# A nanobody against a pyridoxamine 5'-phosphate oxidase family protein

A surface that mixes aromatic rings with charged groups makes conflicting demands: a binder must cover the rings without stranding a charge away from water or a partner. The site considered here, on a pyridoxamine 5'-phosphate oxidase family protein from Alphaproteobacteria, sets tryptophans and a phenylalanine among aspartates, arginines and histidines. All structures and effects on binding described here are inferred by computation, not measured.

Target sequence: MTDLSQPDRLDDLVNHIQFRLAAAVSDYSAPWRTPMLATIADGGSTPTLRTVVIRTVDSIAGCVRIYTDRRSDKIGQIADCSAVELGFWDPSASEQLRVAGRAQILTNADAVDTAWAGLRPEARLIYRSATVSGAPLDAATPILPDAGGRDVFTVIEIRWERWDWLWLDQHSHHRARIHWSTDGERRAEWIVP

Starting nanobody: QVQLVESGGGLVQSGDSLRLSCTASGRSLRYFTRGWYRQAPGKRRELVADINPAGKANYADSVKGRFTISRDNTKDTVYLQMNSLKPEDTAVYYCNAGPSFMPGDYWGKGTQVTVSS

Modelled complex:
């Protein structure tokens, strides 16, 4: 049990998590670069999930961005239910982060154009396919890409509302929860692991 | 199980250089501050240098300009380059990793550095 009379280490934890999220953007070897994203399907009744790549982190605004294909199932799911969760795991550090929040499909053309322009040419190739991940192999072609794939390229912004952090130490496990308000204020607490 | 293993200690003459290494195993510590402490006989253990995950180093006044700490996160290894060694640098040198948000540090078993006149 954490002694509340001890110096509060929760600010240092928040700084540590923010550092790791920033590292997920800049360091291809960072295990937190490829979290699982959970979305809700079937009118709010079915969880679905897949791996995504963290593309930007804005710790002041409290959000992350990922890129996807507008033809993918997650786009319709987010449009119907914006509640999402990201799950990060680092097996070498035994460190998990869960980030719950709200997803928004960006419609600002300048922001999406900037993201598209910043992709390496190799990363654009998946957006040029006539077929979409998850479609039946024999399905009719749904939407052929235009403009070298830019037409189907989509940015999802996830504004975080809650962090749930778990660290599996050899002597004891540790867990914390951080609630983030829309004003950017936070409430942090140690919880039972 | 987390282990920190130091190497590179030894007996040298005043003015010589040594390079200490400390490798972590059991888990990755690349996102934590790593450091070197030393303890001479009859004295308290004191900080020599540390380096945060972003690579920012901090040094005790007694070693500034002579010692350099660095880290290689791909190998989970931290180094202490010790130049212009003096007899007062004689101590057991301990590797440390102390995540500021958690109680309890990880410590190596130490490596002896002896600097003769």
């Amino acid at each position: 049990m954490t002694d509340l009379s001890q110096p509060d280490r929760l600010d240092d934890l928040v700084n540590h998590i923010q550092f790791r999220l920033a590292a997920a953007v800049s360091d291809y070897s960072a295990p937190w670069r490829t979290p699982m994203l959970a979305t809700i399907a079937d009118g709010g009744s079915t969880p679905t999930l897949r791996t995504v790549v963290i593309r930007t982190v804005d710790s002041i605004a409290g959000c992350v961005r990922i890129y996807t294909d507008r033809r993918s199932d997650k786009i319709g799911q987010i449009a119907d239910c914006s509640a999402v969760e990201l799950g990060f795991w680092d097996p070498s550090a035994s460190e998990q982060l869960r980030v719950a929040g709200r997803a928004q499909i960006l419609t600002n053309a300048d922001a999406v154009d900037t993201a598209w322009a910043g992709l390496r040419p190799e990363a654009r190739l998946i957006y040029r396919s006539a077929t979409v991940s998850g479609a039946p192999l024999d399905a009719a072609t749904p939407i052929l890409p235009d403009a070298g794939g830019r037409d189907v390229f989509t940015v999802i912004e996830i504004r975080w509302e809650r962090w749930d952090w778990l660290w599996l130490d050899q002597h004891s496990h540790h867990r914390a929860r951080i609630h983030w308000s829309t004003d950017g204020e936070r409430r942090a607490e140690w919880i039972v692991p | 199980q987390v282990q920190l293993v130091e190497s590179g200690g030894g007996l040298v003459q005043s003015g010589d250089s040594l390079r200490l290494s400390c490798t972590a195993s059991g888990r990755s510590l690349r996102y934590f501050t790593r450091g070197w402490y030393r303890q001479a006989p009859g004295k308290r253990r004191e900080l020599v240098a540390d380096i945060n995950p972003a690579g920012k180093a901090n040094y005790a006044d007694s070693v500034k300009g002579r010692f350099t700490i660095s880290r290689d996160n791909t190998k989970d290894t931290v180094y202490l380059q010790m130049n212009s060694l003096k007899p007062e640098d004689t101590a057991v040198y301990y590797c440390n990793a102390g995540p500021s948000f958690m109680p309890g540090d990880y410590w190596g078993k130490g490596t002896q550095v002896t600097v003769s006149s």

Numbering runs sequentially along each chain and follows no antibody scheme. Each mutant is made from, and compared with, the best design so far, called the incumbent.

1. Tyr31Phe/Tyr106Arg alters two binding loops. In CDR1, Tyr31 lies against the target's helical residues Phe19 and Arg20; in CDR3, Tyr106 hydrogen-bonds to target Asp169. The modelled interface deteriorates. Phe31 keeps the old packing, adds target Ala23 and Ala30, and bonds through its backbone to His16, but Arg106 only grazes target His171. Binder Val2 and Ala54 also lose their contacts. The missing Asp169 bond is a plausible cost, although the two mutations cannot be judged separately.

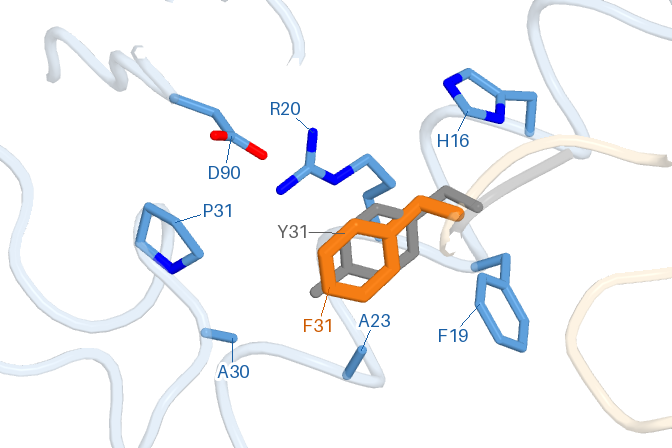
Tyr31Phe near target His16, Phe19, Arg20 and Ala23, with the old side chain gray, the new one orange and target residues blue. Each close-up shows one of several predicted models, with close polar atoms joined by dashes; the text goes by what most predictions agree on, which may be fewer bonds.

2. Phe101Pro/Pro103Tyr changes CDR3, where Phe101 nestles among target Asp12, Leu13, His16 and Trp165, and Pro103 brushes target Arg9. The modelled interface deteriorates sharply, and no reliable binding arrangement emerges. Proline probably cannot fill the space of a phenyl ring, and relocating a proline may also reshape the loop.

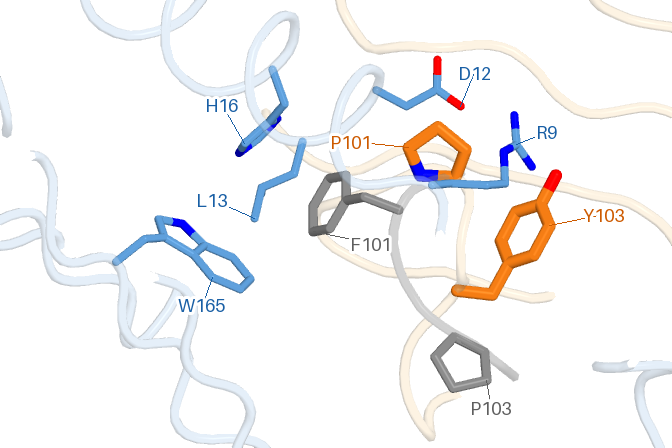
Phe101Pro/Pro103Tyr with target Arg9, Asp12, Leu13, His16 and Trp165.

3. Arg27Phe/Met102Tyr replaces two neighbours of target Trp167. Arg27, in CDR1, also bonds to the backbone of target Leu168, while Met102 touches target His174 and Trp190 and makes a backbone hydrogen bond to Arg9. A large deterioration follows, leaving the modelled complex uncertain. Phenylalanine lacks arginine's hydrogen-bond donors, and a rigid tyrosine may fit poorly where methionine can bend.

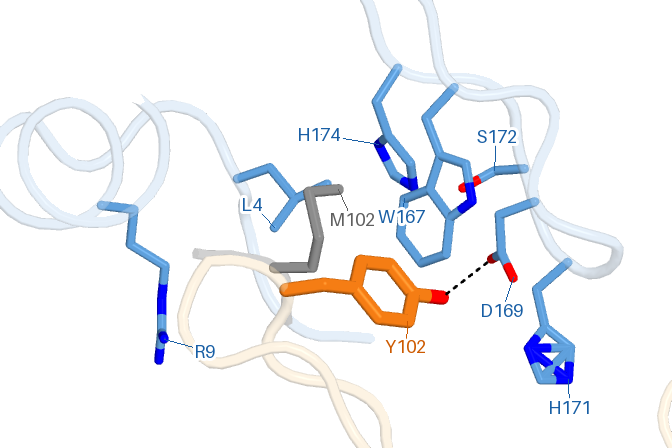
Met102Tyr with target Arg9, Trp167, Asp169 and His174.

4. Tyr31Arg/Tyr106Arg exchanges both the ring on target Phe19 and Arg20 and the hydrogen-bond partner of target Asp169. Here the modelled interface deteriorates severely, and the nanobody cannot be placed with confidence. Since mutant 1 shares Tyr106Arg and fares less badly, position 31 appears to prefer a ring to arginine, whose charge may be repelled by target Arg20.

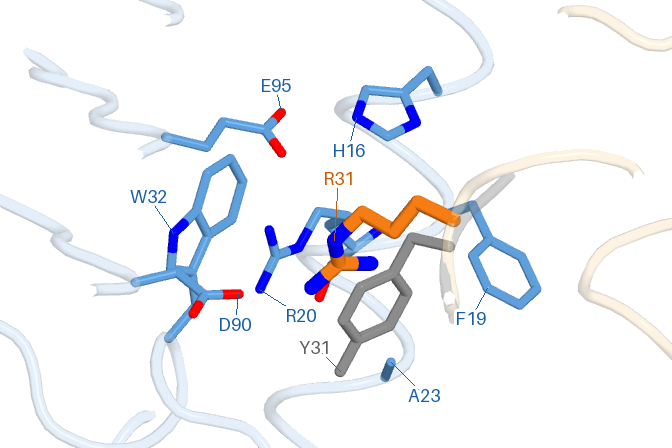
Tyr31Arg, laid onto the earlier design's pose, near target His16, Phe19 and Arg20.

5. In Arg27Gly/Tyr31Lys, the outgoing arginine contacts target Trp167 and Leu168, and the outgoing tyrosine target Phe19 and Arg20. The modelled interface deteriorates greatly. Without a trustworthy structure the cause is conjectural, but CDR1 probably loses its hold on both the target's strand and its helix.

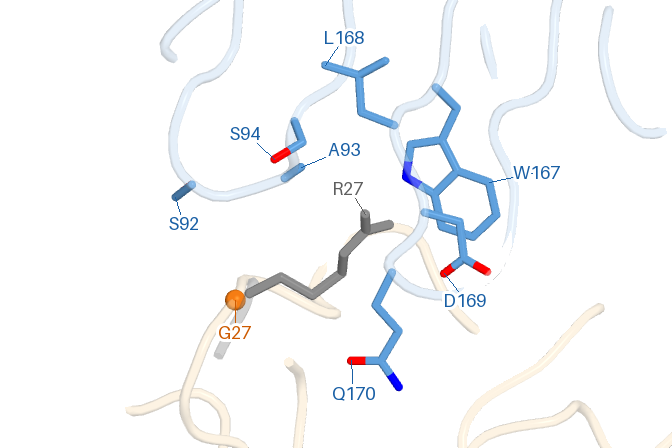
Arg27Gly, superimposed on the earlier design's pose, with target Ala93, Trp167, Leu168 and Asp169.

6. Arg30Tyr/Tyr31Phe changes adjacent residues: Arg30 hydrogen-bonds to target Ser29, and Tyr31 rests on target Phe19 and Arg20. The result is a steep deterioration of the modelled interface, with no dependable geometry. Phe31 packs well in mutant 1, so suspicion falls on replacing Arg30 and its polar contacts, though that mutation is not tested alone.

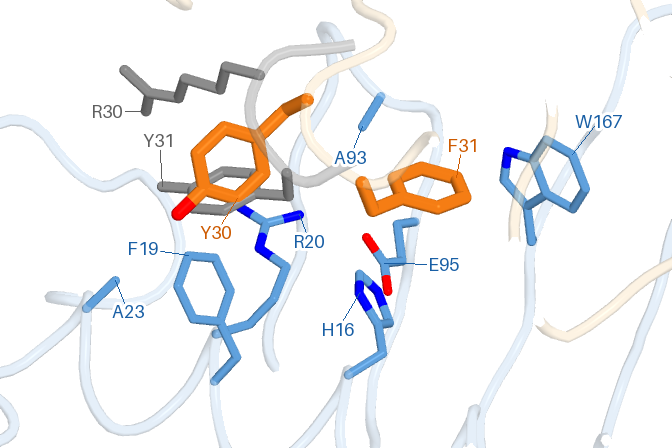
Arg30Tyr/Tyr31Phe with target His16, Phe19, Arg20 and Ala93.

7. Gly98His/Asp105Glu enlarges two CDR3 residues, neither in lasting contact with the target. The modelled interface improves, and this mutant becomes the incumbent. Neither new side chain engages the target steadily. Elsewhere, binder Tyr31 gains target His16, while Ser100 loses its packing on target Asp12 and Met102 its bond to target Arg9. These contacts do not explain the gain; an effect on loop conformation is possible.

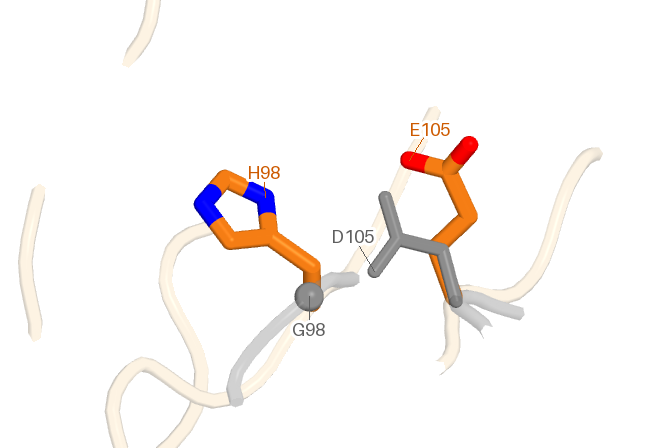
Gly98His/Asp105Glu, with no target residue near enough to be drawn.

8. Pro99Leu/Gly104His alters another CDR3 pair that makes no persistent target contact. The modelled interface improves, and both mutations are carried forward. Leu99 now lies against target Trp167, and His104 packs with and hydrogen-bonds to target His171. Nearby, binder Ser100 trades its bond to target Arg9 for one to Asp12, and Phe101 gains contact with that arginine. Covering an indole with leucine and pairing a polar ring with a polar partner could each help, as could the altered backbone flexibility.

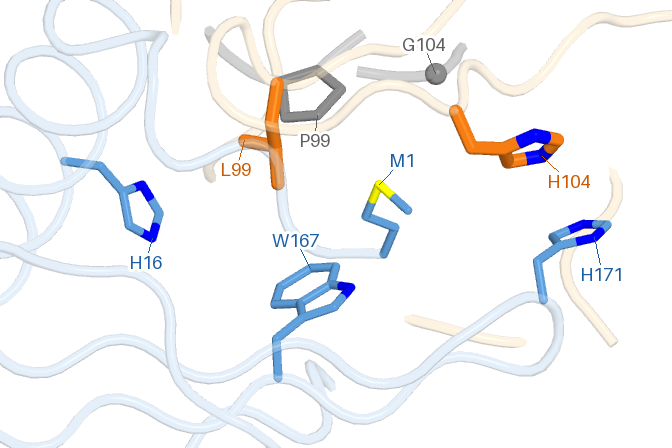
Pro99Leu/Gly104His with target His16, Trp167 and His171.

9. Arg27Asn/Tyr31Ser introduces two short polar side chains. In this incumbent, Arg27 touches target Ala93 and Trp167, bonds to the Leu168 backbone and forms a salt bridge with Asp169; Tyr31 still covers target Phe19 and Arg20. The modelled interface deteriorates drastically, and no convincing complex is found. Asparagine presumably lacks the reach and charge required, and serine offers little packing surface.

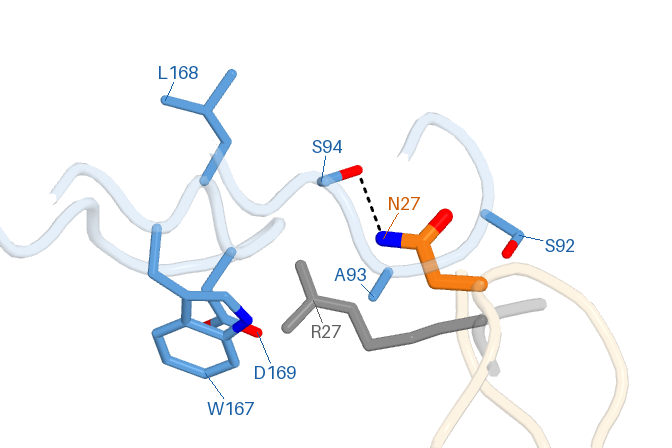
Arg27Asn beside target Ala93, Trp167, Leu168 and Asp169.

10. Arg27Gly/Ser100Pro replaces the same arginine, paired with target Asp169, and a serine that hydrogen-bonds to target Asp12. Relative to the incumbent, the modelled interface deteriorates. Gly27 scarcely reaches target Ser92. Pro100 still touches target Asp12 but bonds instead to Arg9 through its backbone, and binder Arg30 gains a bond to target Ser29. These additions apparently fail to repay the lost side-chain interactions.

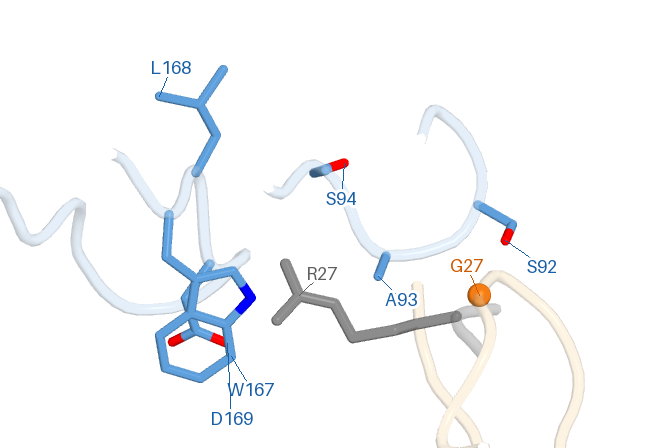
Arg27Gly with target Ser92, Ala93, Trp167 and Asp169.

11. Phe32Thr/Met102Leu changes a CDR1 ring resting on target Trp167 and the methionine now touching target His174 and Trp190. An improvement in the modelled interface makes this the new incumbent. Thr32 has no stable target contact, but Leu102 meets target Trp165, Trp167, His174 and Trp190. Binder Phe101 gains target Trp190 and Pro103 gains target His174, although His104 loses its hydrogen bond. Branched, nonpolar leucine seems to suit this aromatic cluster, but a contribution from the smaller residue at 32 cannot be excluded.

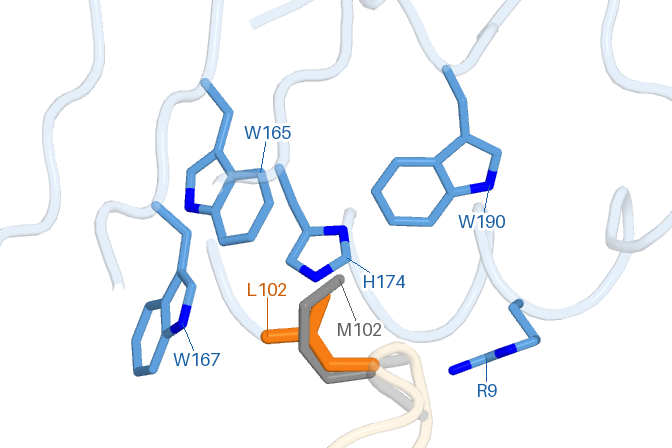
Met102Leu among target Trp165, Trp167, His174 and Trp190.

12. Arg27Leu/His104Thr substitutes the arginine, which now bonds to the backbones of target Ala93 and Leu168 as well as pairing with Asp169, and the histidine lying against target His171. The modelled interface deteriorates. Leu27 contacts target Ala93, Ser94 and Trp167 without any polar bonds, and Thr104 only skims target Trp167 and His174. Binder Ser100 and Phe101 also lose their hydrogen bonds. Nonpolar contact at 27 seems an incomplete substitute for arginine, though the loss of His171 packing may count too.

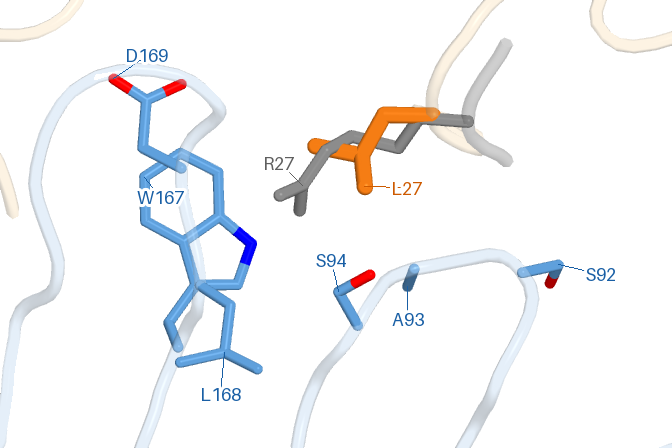
Arg27Leu next to target Ala93, Ser94, Trp167 and Asp169.

13. Arg30His/Phe101Asp acts on an arginine now salt-bridged to target Asp27 and on the ring surrounded by target Arg9, Asp12, Leu13, His16, Trp165 and Trp190. Deterioration of the modelled interface is severe, and the binder's position becomes uncertain. A carboxylate would probably be costly to bury in this pocket, especially beside target Asp12, and histidine is unlikely to sustain the salt bridge.

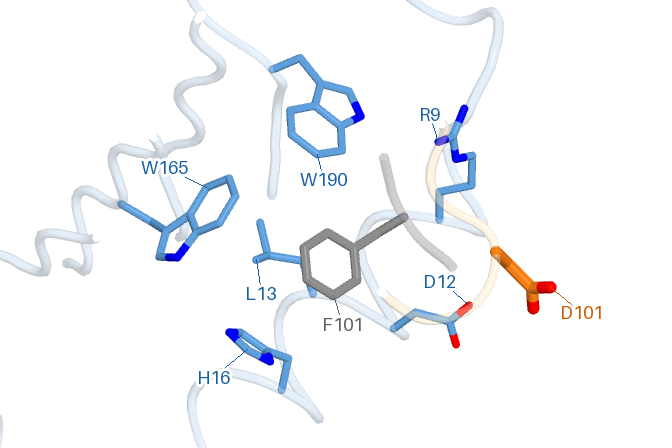
Phe101Asp, laid onto the earlier design's pose, among target Asp12, Leu13, His16, Trp165 and Trp190.

14. Leu99Arg/His104Pro replaces the CDR3 partners of target Trp167 and His171, respectively. The modelled interface deteriorates by a wide margin. Both new residues touch target Trp167, but the His171 contact disappears, binder Phe101 loses packing with target Arg9 and Trp190, and Pro103 leaves target His174. The added charge or a second consecutive proline may unseat the loop.

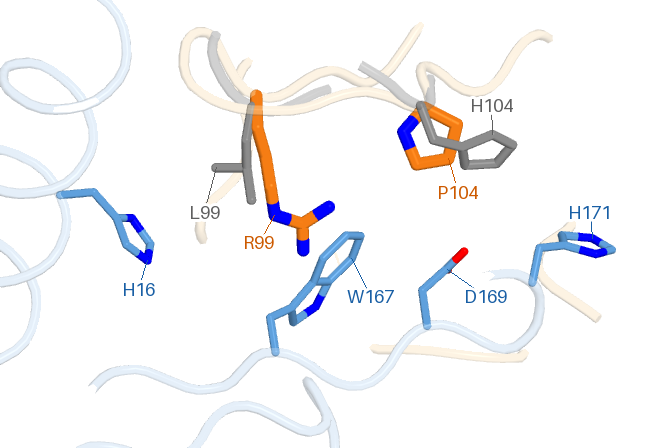
Leu99Arg/His104Pro with target His16, Trp167, Asp169 and His171.

15. Arg27Met/Pro53Trp changes the arginine bonded to target Ala93, Leu168 and Asp169, together with a CDR2 proline on target Phe19. The modelled interface deteriorates heavily. Met27 retains packing with target Ala93 and Trp167 but none of the polar bonds. Trp53 spreads across target Asn15, His16 and Phe19, while binder Phe101 loses its backbone bond to target Arg9. The extra surface apparently does not compensate, and the bulky indole may itself displace the binder.

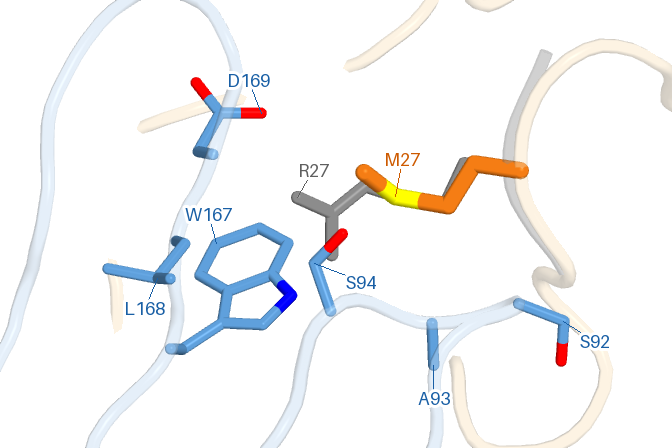
Arg27Met alongside target Ala93, Trp167, Leu168 and Asp169.

The best design overall is mutant 11, which carries Phe32Thr/Gly98His/Pro99Leu/Met102Leu/Gly104His/Asp105Glu. Its modelled interface is confidently predicted and greatly improved over the start.

Final sequence: QVQLVESGGGLVQSGDSLRLSCTASGRSLRYTTRGWYRQAPGKRRELVADINPAGKANYADSVKGRFTISRDNTKDTVYLQMNSLKPEDTAVYYCNAHLSFLPHEYWGKGTQVTVSS

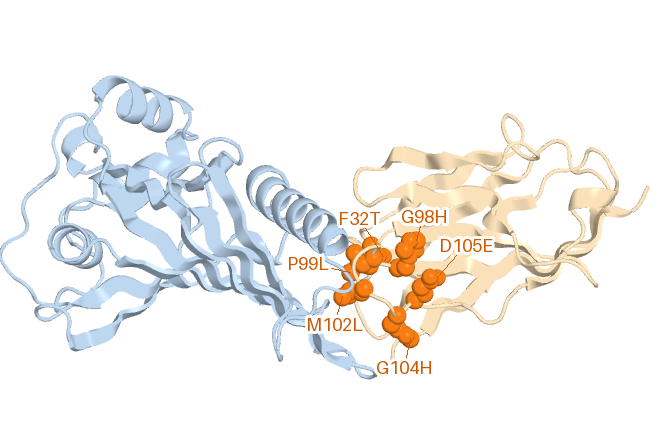
The final complex, with the target pale blue, the binder pale orange and side chains that differ from the start as orange spheres.

For this target, the predictions favor a nonpolar CDR3 core: Phe101 between the target's helix and its tryptophans, Leu102 in the aromatic cluster, and Leu99 on target Trp167. Around that core they favor polar partners, with binder Ser100 at target Asp12, His104 at target His171 and Tyr106 at target Asp169. In CDR1 they favor a long, cationic hydrogen-bond donor at 27, arginine at 30, and an aromatic ring at 31 over target Phe19 and Arg20. Binder Thr32, His98 and Glu105 accompany improvements without steady contacts of their own.

The predictions disfavor proline or aspartate at 101, a charged or small residue at 31, and the combination of Arg99 with Pro104. Every mutant that replaces binder Arg27 fares worse, even when nonpolar packing survives there. Because the mutations all come in pairs, each single-position preference remains an inference.